Engineer: An arginine on a strand of the target meets both backbone and side chains of a 72-residue minibinder. The target is a histone acetyltransferase Rv0428c-like SH3 domain-containing protein from Propionibacteriales, possibly just one domain of it.

Target: MQLTPAHLGERVVVRRILPGESGPSGGPAMTDVLGVLEEWGQDTIRVRRADGLLVEIALADAVSGKPIPPPPQPHRRRRPAPE

Starting binder: RLFEYEERNRDNPGPNYYIHLGPIIIVSVIRDVDYGVYLVLDPKFDSMEIKKTLEDAFDAADRIALEVLAAQ

The two are predicted to dock like this:
Amino acid sequence: MQLTPAHLGERVVVRRILPGESGPSGGPAMTDVLGVLEEWGQDTIRVRRADGLLVEIALADAVSGKPIPPPPQPHRRRRPAPE
Amino acid sequence: RLFEYEERNRDNPGPNYYIHLGPIIIVSVIRDVDYGVYLVLDPKFDSMEIKKTLEDAFDAADRIALEVLAAQ
Repeated sequence: MQLTPAHLGERVVVRRILPGESGPSGGPAMTDVLGVLEEWGQDTIRVRRADGLLVEIALADAVSGKPIPPPPQPHRRRRPAPE
Repeated sequence: RLFEYEERNRDNPGPNYYIHLGPIIIVSVIRDVDYGVYLVLDPKFDSMEIKKTLEDAFDAADRIALEVLAAQ
């Protein structure tokens, strides 16, 4: 996993195992979490989703993790398209 | 599409899609709502491609999945 406590406060993506759930082939179910890495505890990390929900992930269940590069220079939100 | 895409929006506002090879996710297409794009991720997160449309993201995901299979 490419994430460390030095990535606190950065946007990240984490692939995690969903405890007690099975994937399509009968192995563990997994999903990717996208958000800001807010906490790095002894055995867990916490990622804040864009919608404000906080996802707590056991480090033992974190399969992969990566910081997301900074976006290109920010642009204003698009105005409504002219018609 | 060359592969079967499973939509799963459990941990990220969607749409999010995954290509599986047995128990392993070999590619994911992940909606980044903050920037209005899609992230395309390989099995180890060694690379990340950013696409503006879902069609472009699926094209990249098909290519990456083929590369993963070819490396077997």

Analyst: That arginine is R15. Every structure and binding effect we discuss is computed, not measured.

Engineer: Does the binder mutant P23K/K52D gain or lose affinity?

Analyst: Neither; predicted affinity is about unchanged. In a binder loop, P23 grazes target S25 and G27, while lysine rests against G27. Position 52 has no lasting contact either way. The start remains the incumbent.

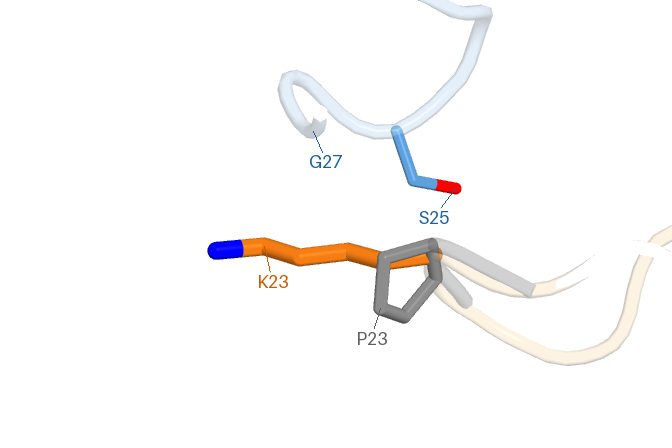
P23K near target S25 and G27, with the old side chain gray, the new one orange and target residues blue. In every panel, a dashed line is a polar contact in that particular model; some don't hold up in repeat predictions, and the text doesn't count them.

Engineer: How does F45Q compare with the incumbent?

Analyst: It is predicted to fall short. This loop phenylalanine nestles against target V13, V14, R15 and S64 through K66, and its backbone hydrogen-bonds to Q2 and K66. Glutamine holds none of these contacts, suggesting that the ring seats the loop.

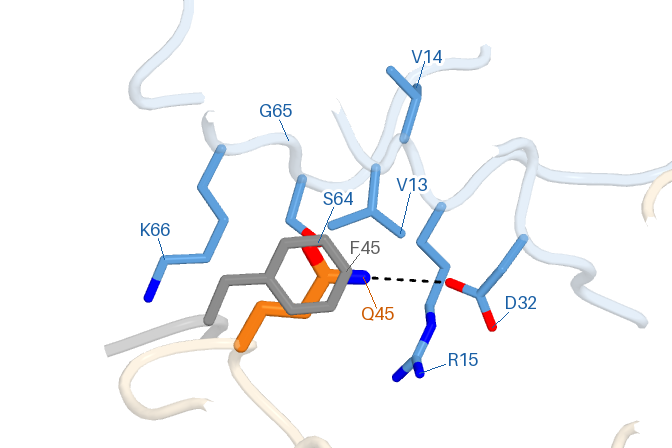
F45Q with target V13 through R15, D32 and S64 through K66.

Engineer: Is N12H likely to hurt the interaction?

Analyst: Yes, it is expected to. Both loop residues only brush target D32, L34 and R49, with histidine also reaching V33. Nearby, binder R8, R10 and D11 lose contacts with target T31, so the cost may be indirect.

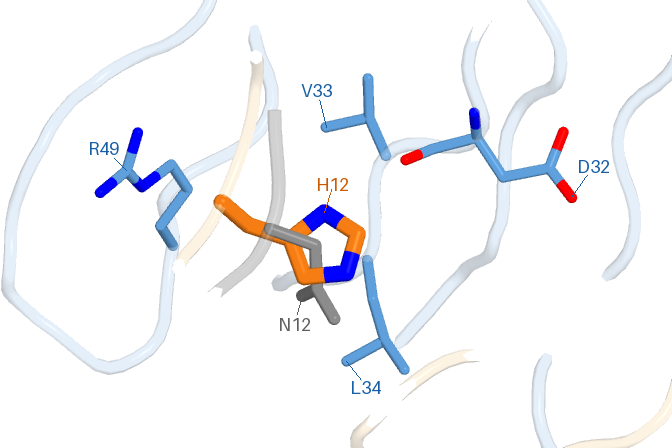
N12H with target D32, V33, L34 and R49.

Engineer: How would you describe the impact of R8A/D42E?

Analyst: Negative, by prediction. Alanine loses the loop arginine's hydrogen bond to the target M30 backbone and its contact with T31. Loop position 42 loses a faint touch on target R15. Neither substitution can be blamed alone.

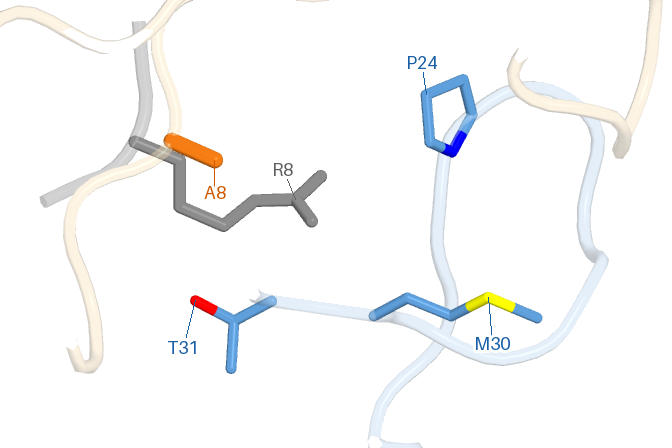
R8A with target P24, M30 and T31.

Engineer: Does Y18S gain or lose affinity?

Analyst: It loses predicted affinity. On the binder's first strand, tyrosine lies against target T31 and D32 and hydrogen-bonds to the latter's backbone. Serine, probably too short, makes no stable contact.

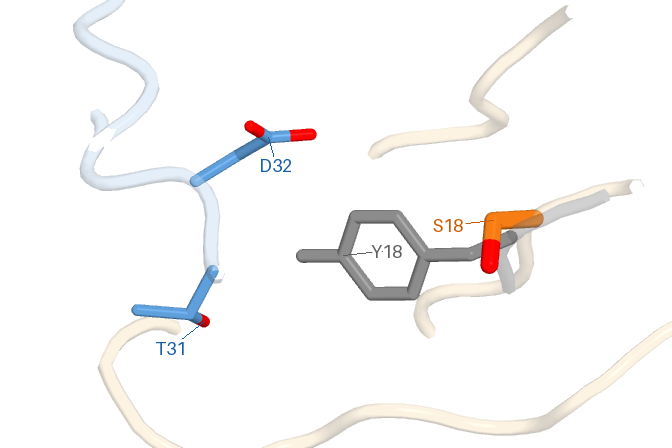
Y18S with target T31 and D32.

Engineer: How does F45E compare with the incumbent?

Analyst: It falls far short in the predictions. Like glutamine, glutamate gives up the phenylalanine's contacts. The larger loss may reflect the cost of burying a carboxylate, or repulsion from target D32.

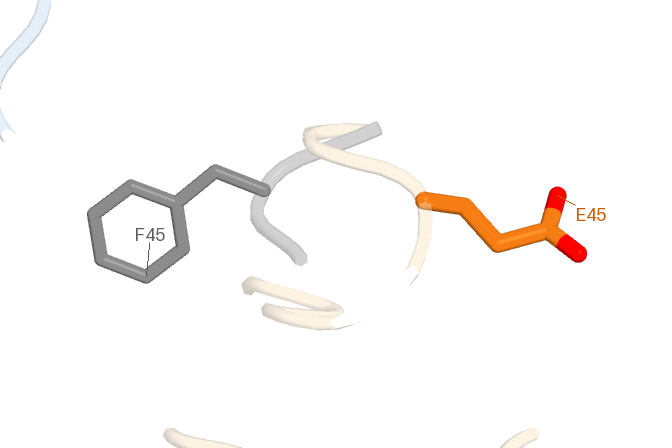
F45E, with the old binder laid onto the new pose and no target residue close enough to draw.

Engineer: Is F45R likely to hurt?

Analyst: No, modelled binding stays about the same. Arginine keeps the contact with target V13 and the backbone bond to K66, adding a hydrogen bond to S64 and a salt bridge to target D32. These may offset losing the ring and approaching the target's positive R15. The incumbent keeps F45.

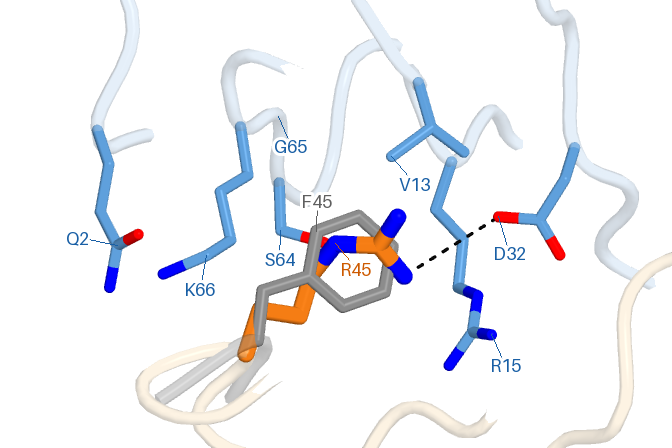
F45R with target Q2, V13, R15, D32 and S64 through K66.

Engineer: What is the impact of Y18E?

Analyst: Negative, as computed. The tyrosine's packing and hydrogen bond give way to a negative charge beside target D32. Since serine also loses, the missing tyrosine probably matters apart from any repulsion.

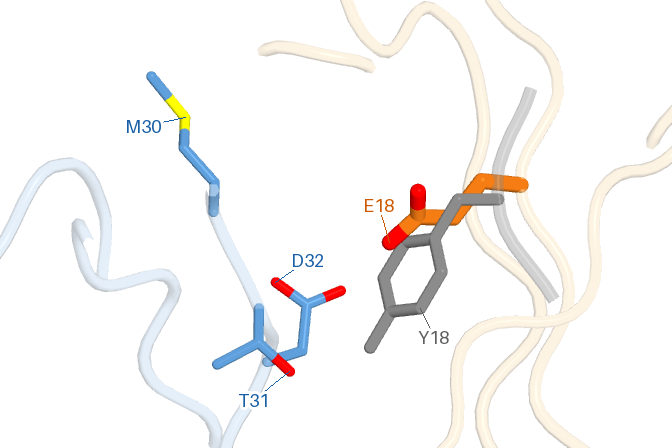
Y18E with target M30, T31 and D32.

Engineer: Does V27I gain or lose affinity?

Analyst: It gains predicted affinity and becomes the incumbent. On the second strand, valine has no lasting target contact, and isoleucine only skims R15. However, binder I26 gains packing and a backbone hydrogen bond with that arginine, and binder P13 meets target D51. Some other contacts lapse, so the larger side chain may reseat the strand.

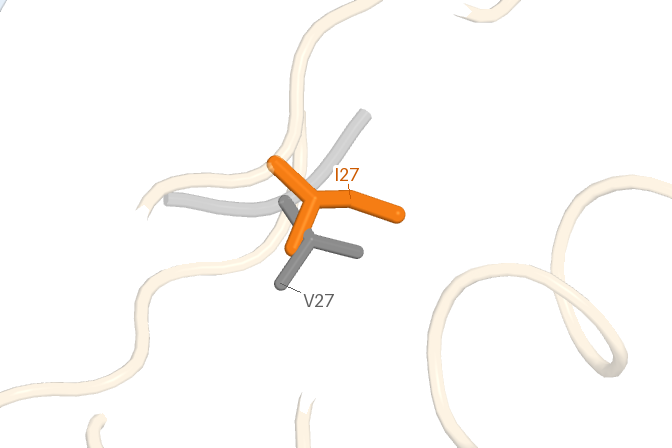
V27I, with no target residue close enough to draw.

Engineer: How does N12A compare with this incumbent?

Analyst: It is predicted to fall far short. Alanine loses light contacts with target D32 and L34, and binder I26 loses its backbone bond to target R15. Asparagine may shape its loop, though its own contacts hardly explain so large a loss.

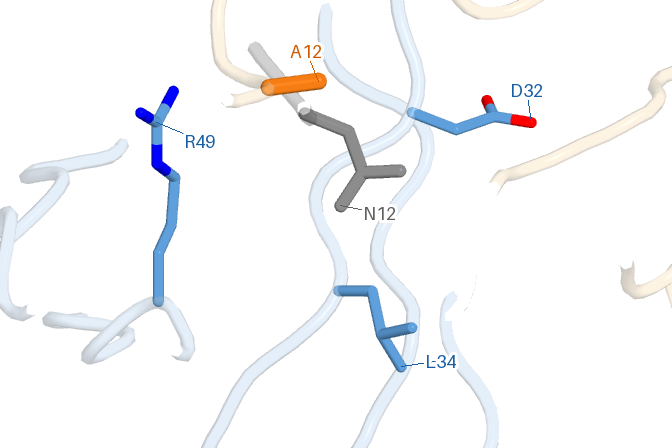
N12A with target D32, L34 and R49.

Engineer: Is I24G/I26M likely to hurt?

Analyst: No, it is predicted to help, and both substitutions join V27I in the incumbent. Loop position 24 trades a light touch on target P28 for one on G26, which binder P23 now also meets. On the second strand, methionine keeps isoleucine's contacts with target R15 and M30. Glycine may ease the turn, or methionine may fit better; their effects cannot be separated.

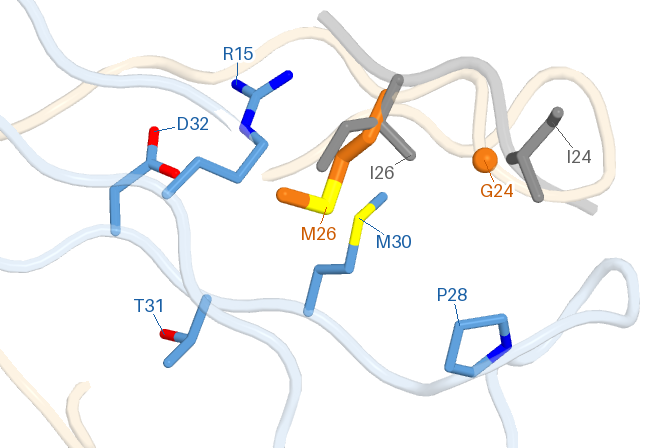
I24G/I26M with target R15, P28 and M30 through D32.

Engineer: How would you describe the impact of R10F?

Analyst: Negligible, by prediction, so it is not kept. This loop position still contacts target L18 and bonds through its backbone to R49. Losing the salt bridge to target E21 may be balanced by removing a positive charge near R16.

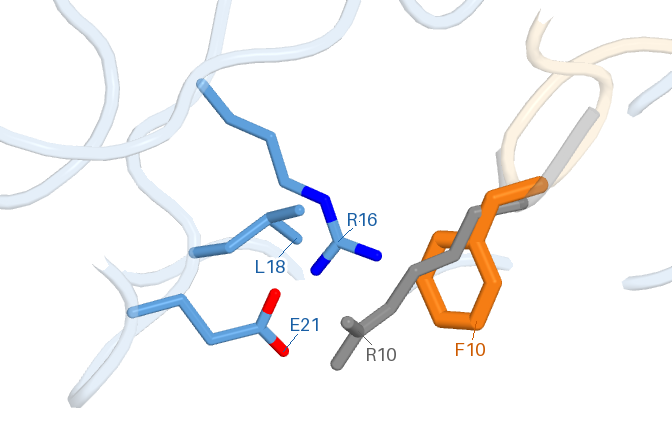
R10F with target R16, L18 and E21.

Engineer: Does the R10N mutant gain or lose affinity?

Analyst: Neither; computed affinity is similar, and R10 stays. Asparagine leaves target L18 and E21 for T31, keeping the backbone bond to R49. Binder R8 takes over the salt bridge, perhaps compensating.

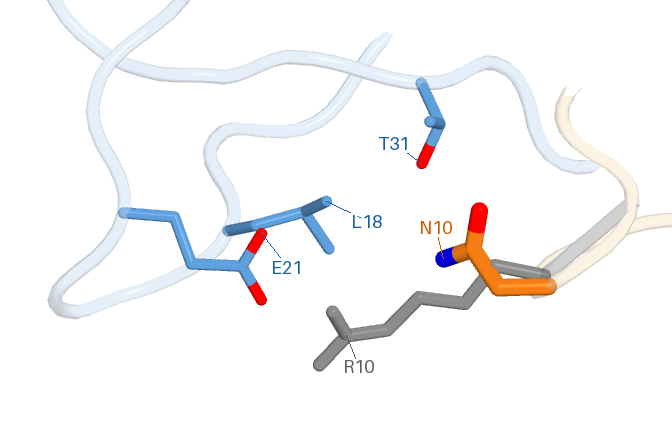
R10N with target L18, E21 and T31.

Engineer: How does I30R compare with the incumbent?

Analyst: Its predicted affinity falls short. The second-strand isoleucine sits against target D32 and L34. Arginine keeps the leucine contact and bonds to the aspartate's backbone, but binder R10 loses target L18 and R49, and binder D11 loses its salt bridge to target R16. The long, charged side chain may displace that loop.

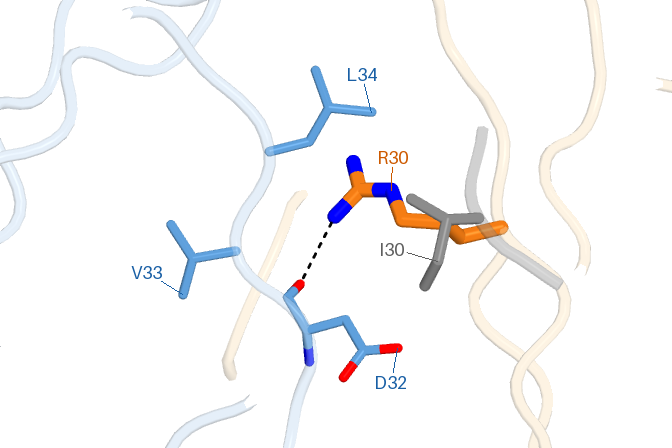
I30R with target D32, V33 and L34.

Engineer: Is N12S/I50M likely to hurt?

Analyst: Yes, modelled binding weakens. On the fourth strand, methionine settles against target P69 and P71, where isoleucine only grazes P69. Serine loses asparagine's faint contacts with target D32 and L34. The other N12 mutants make serine the suspect, but this pair does not isolate it.

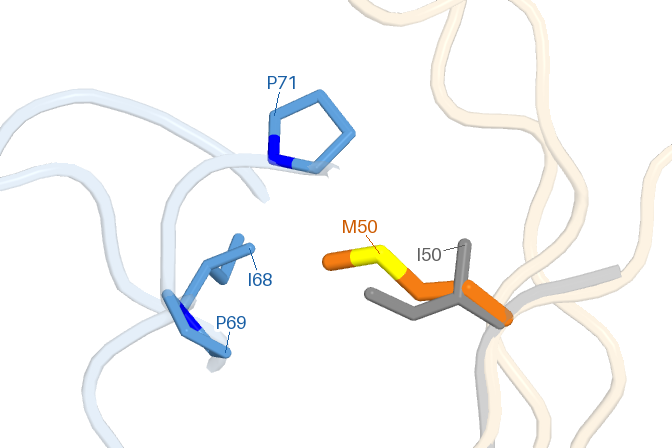
I50M with target I68, P69 and P71.

Engineer: What is the impact of K44H?

Analyst: Negligible, as computed. Either loop residue merely brushes target S64, and the incumbent stands.

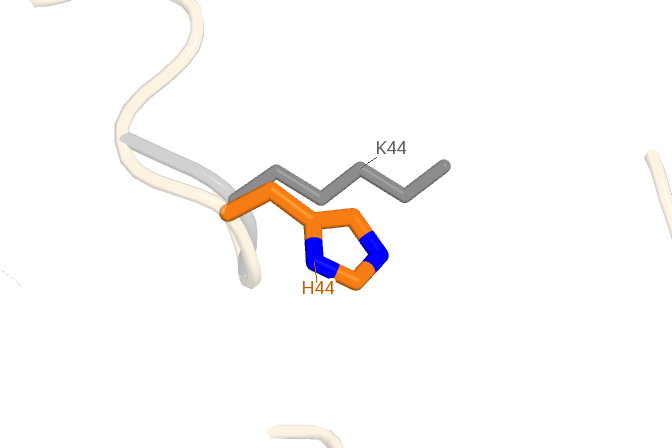
K44H, with no target residue close enough to draw.

Engineer: Which design is best overall?

Analyst: The one carrying I24G/I26M/V27I, predicted to bind far better than the start, with a confidently modelled interface.

Final binder: RLFEYEERNRDNPGPNYYIHLGPGIMISVIRDVDYGVYLVLDPKFDSMEIKKTLEDAFDAADRIALEVLAAQ

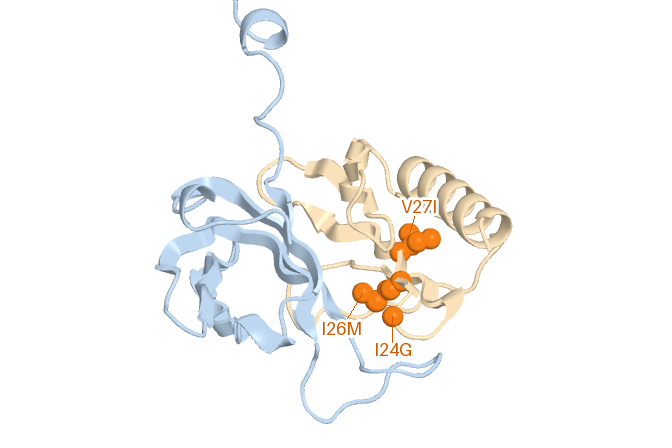
The final complex, with the target pale blue, the binder pale orange and side chains that differ from the start as orange spheres.

Engineer: What does this target want from a binder?

Analyst: The predictions favor a second strand whose backbone bonds to target R15, with isoleucine at binder position 27 and the pairing of G24 with M26. They favor tyrosine at 18 against target T31 and D32, isoleucine over arginine at 30, and asparagine at 12 despite its sparse contacts. Position 45 appears to need a side chain that holds its loop against target V13 and K66, as phenylalanine and arginine both do. Binder D32 and D34 pair with target R11, and binder L39, L41 and M48 cover target V13, L34 and I68, though no mutant tests them.

Binder positions 10 and 44 look tolerant. The predictions argue against glutamine or especially glutamate at 45, serine or glutamate at 18, and replacing N12, above all with alanine.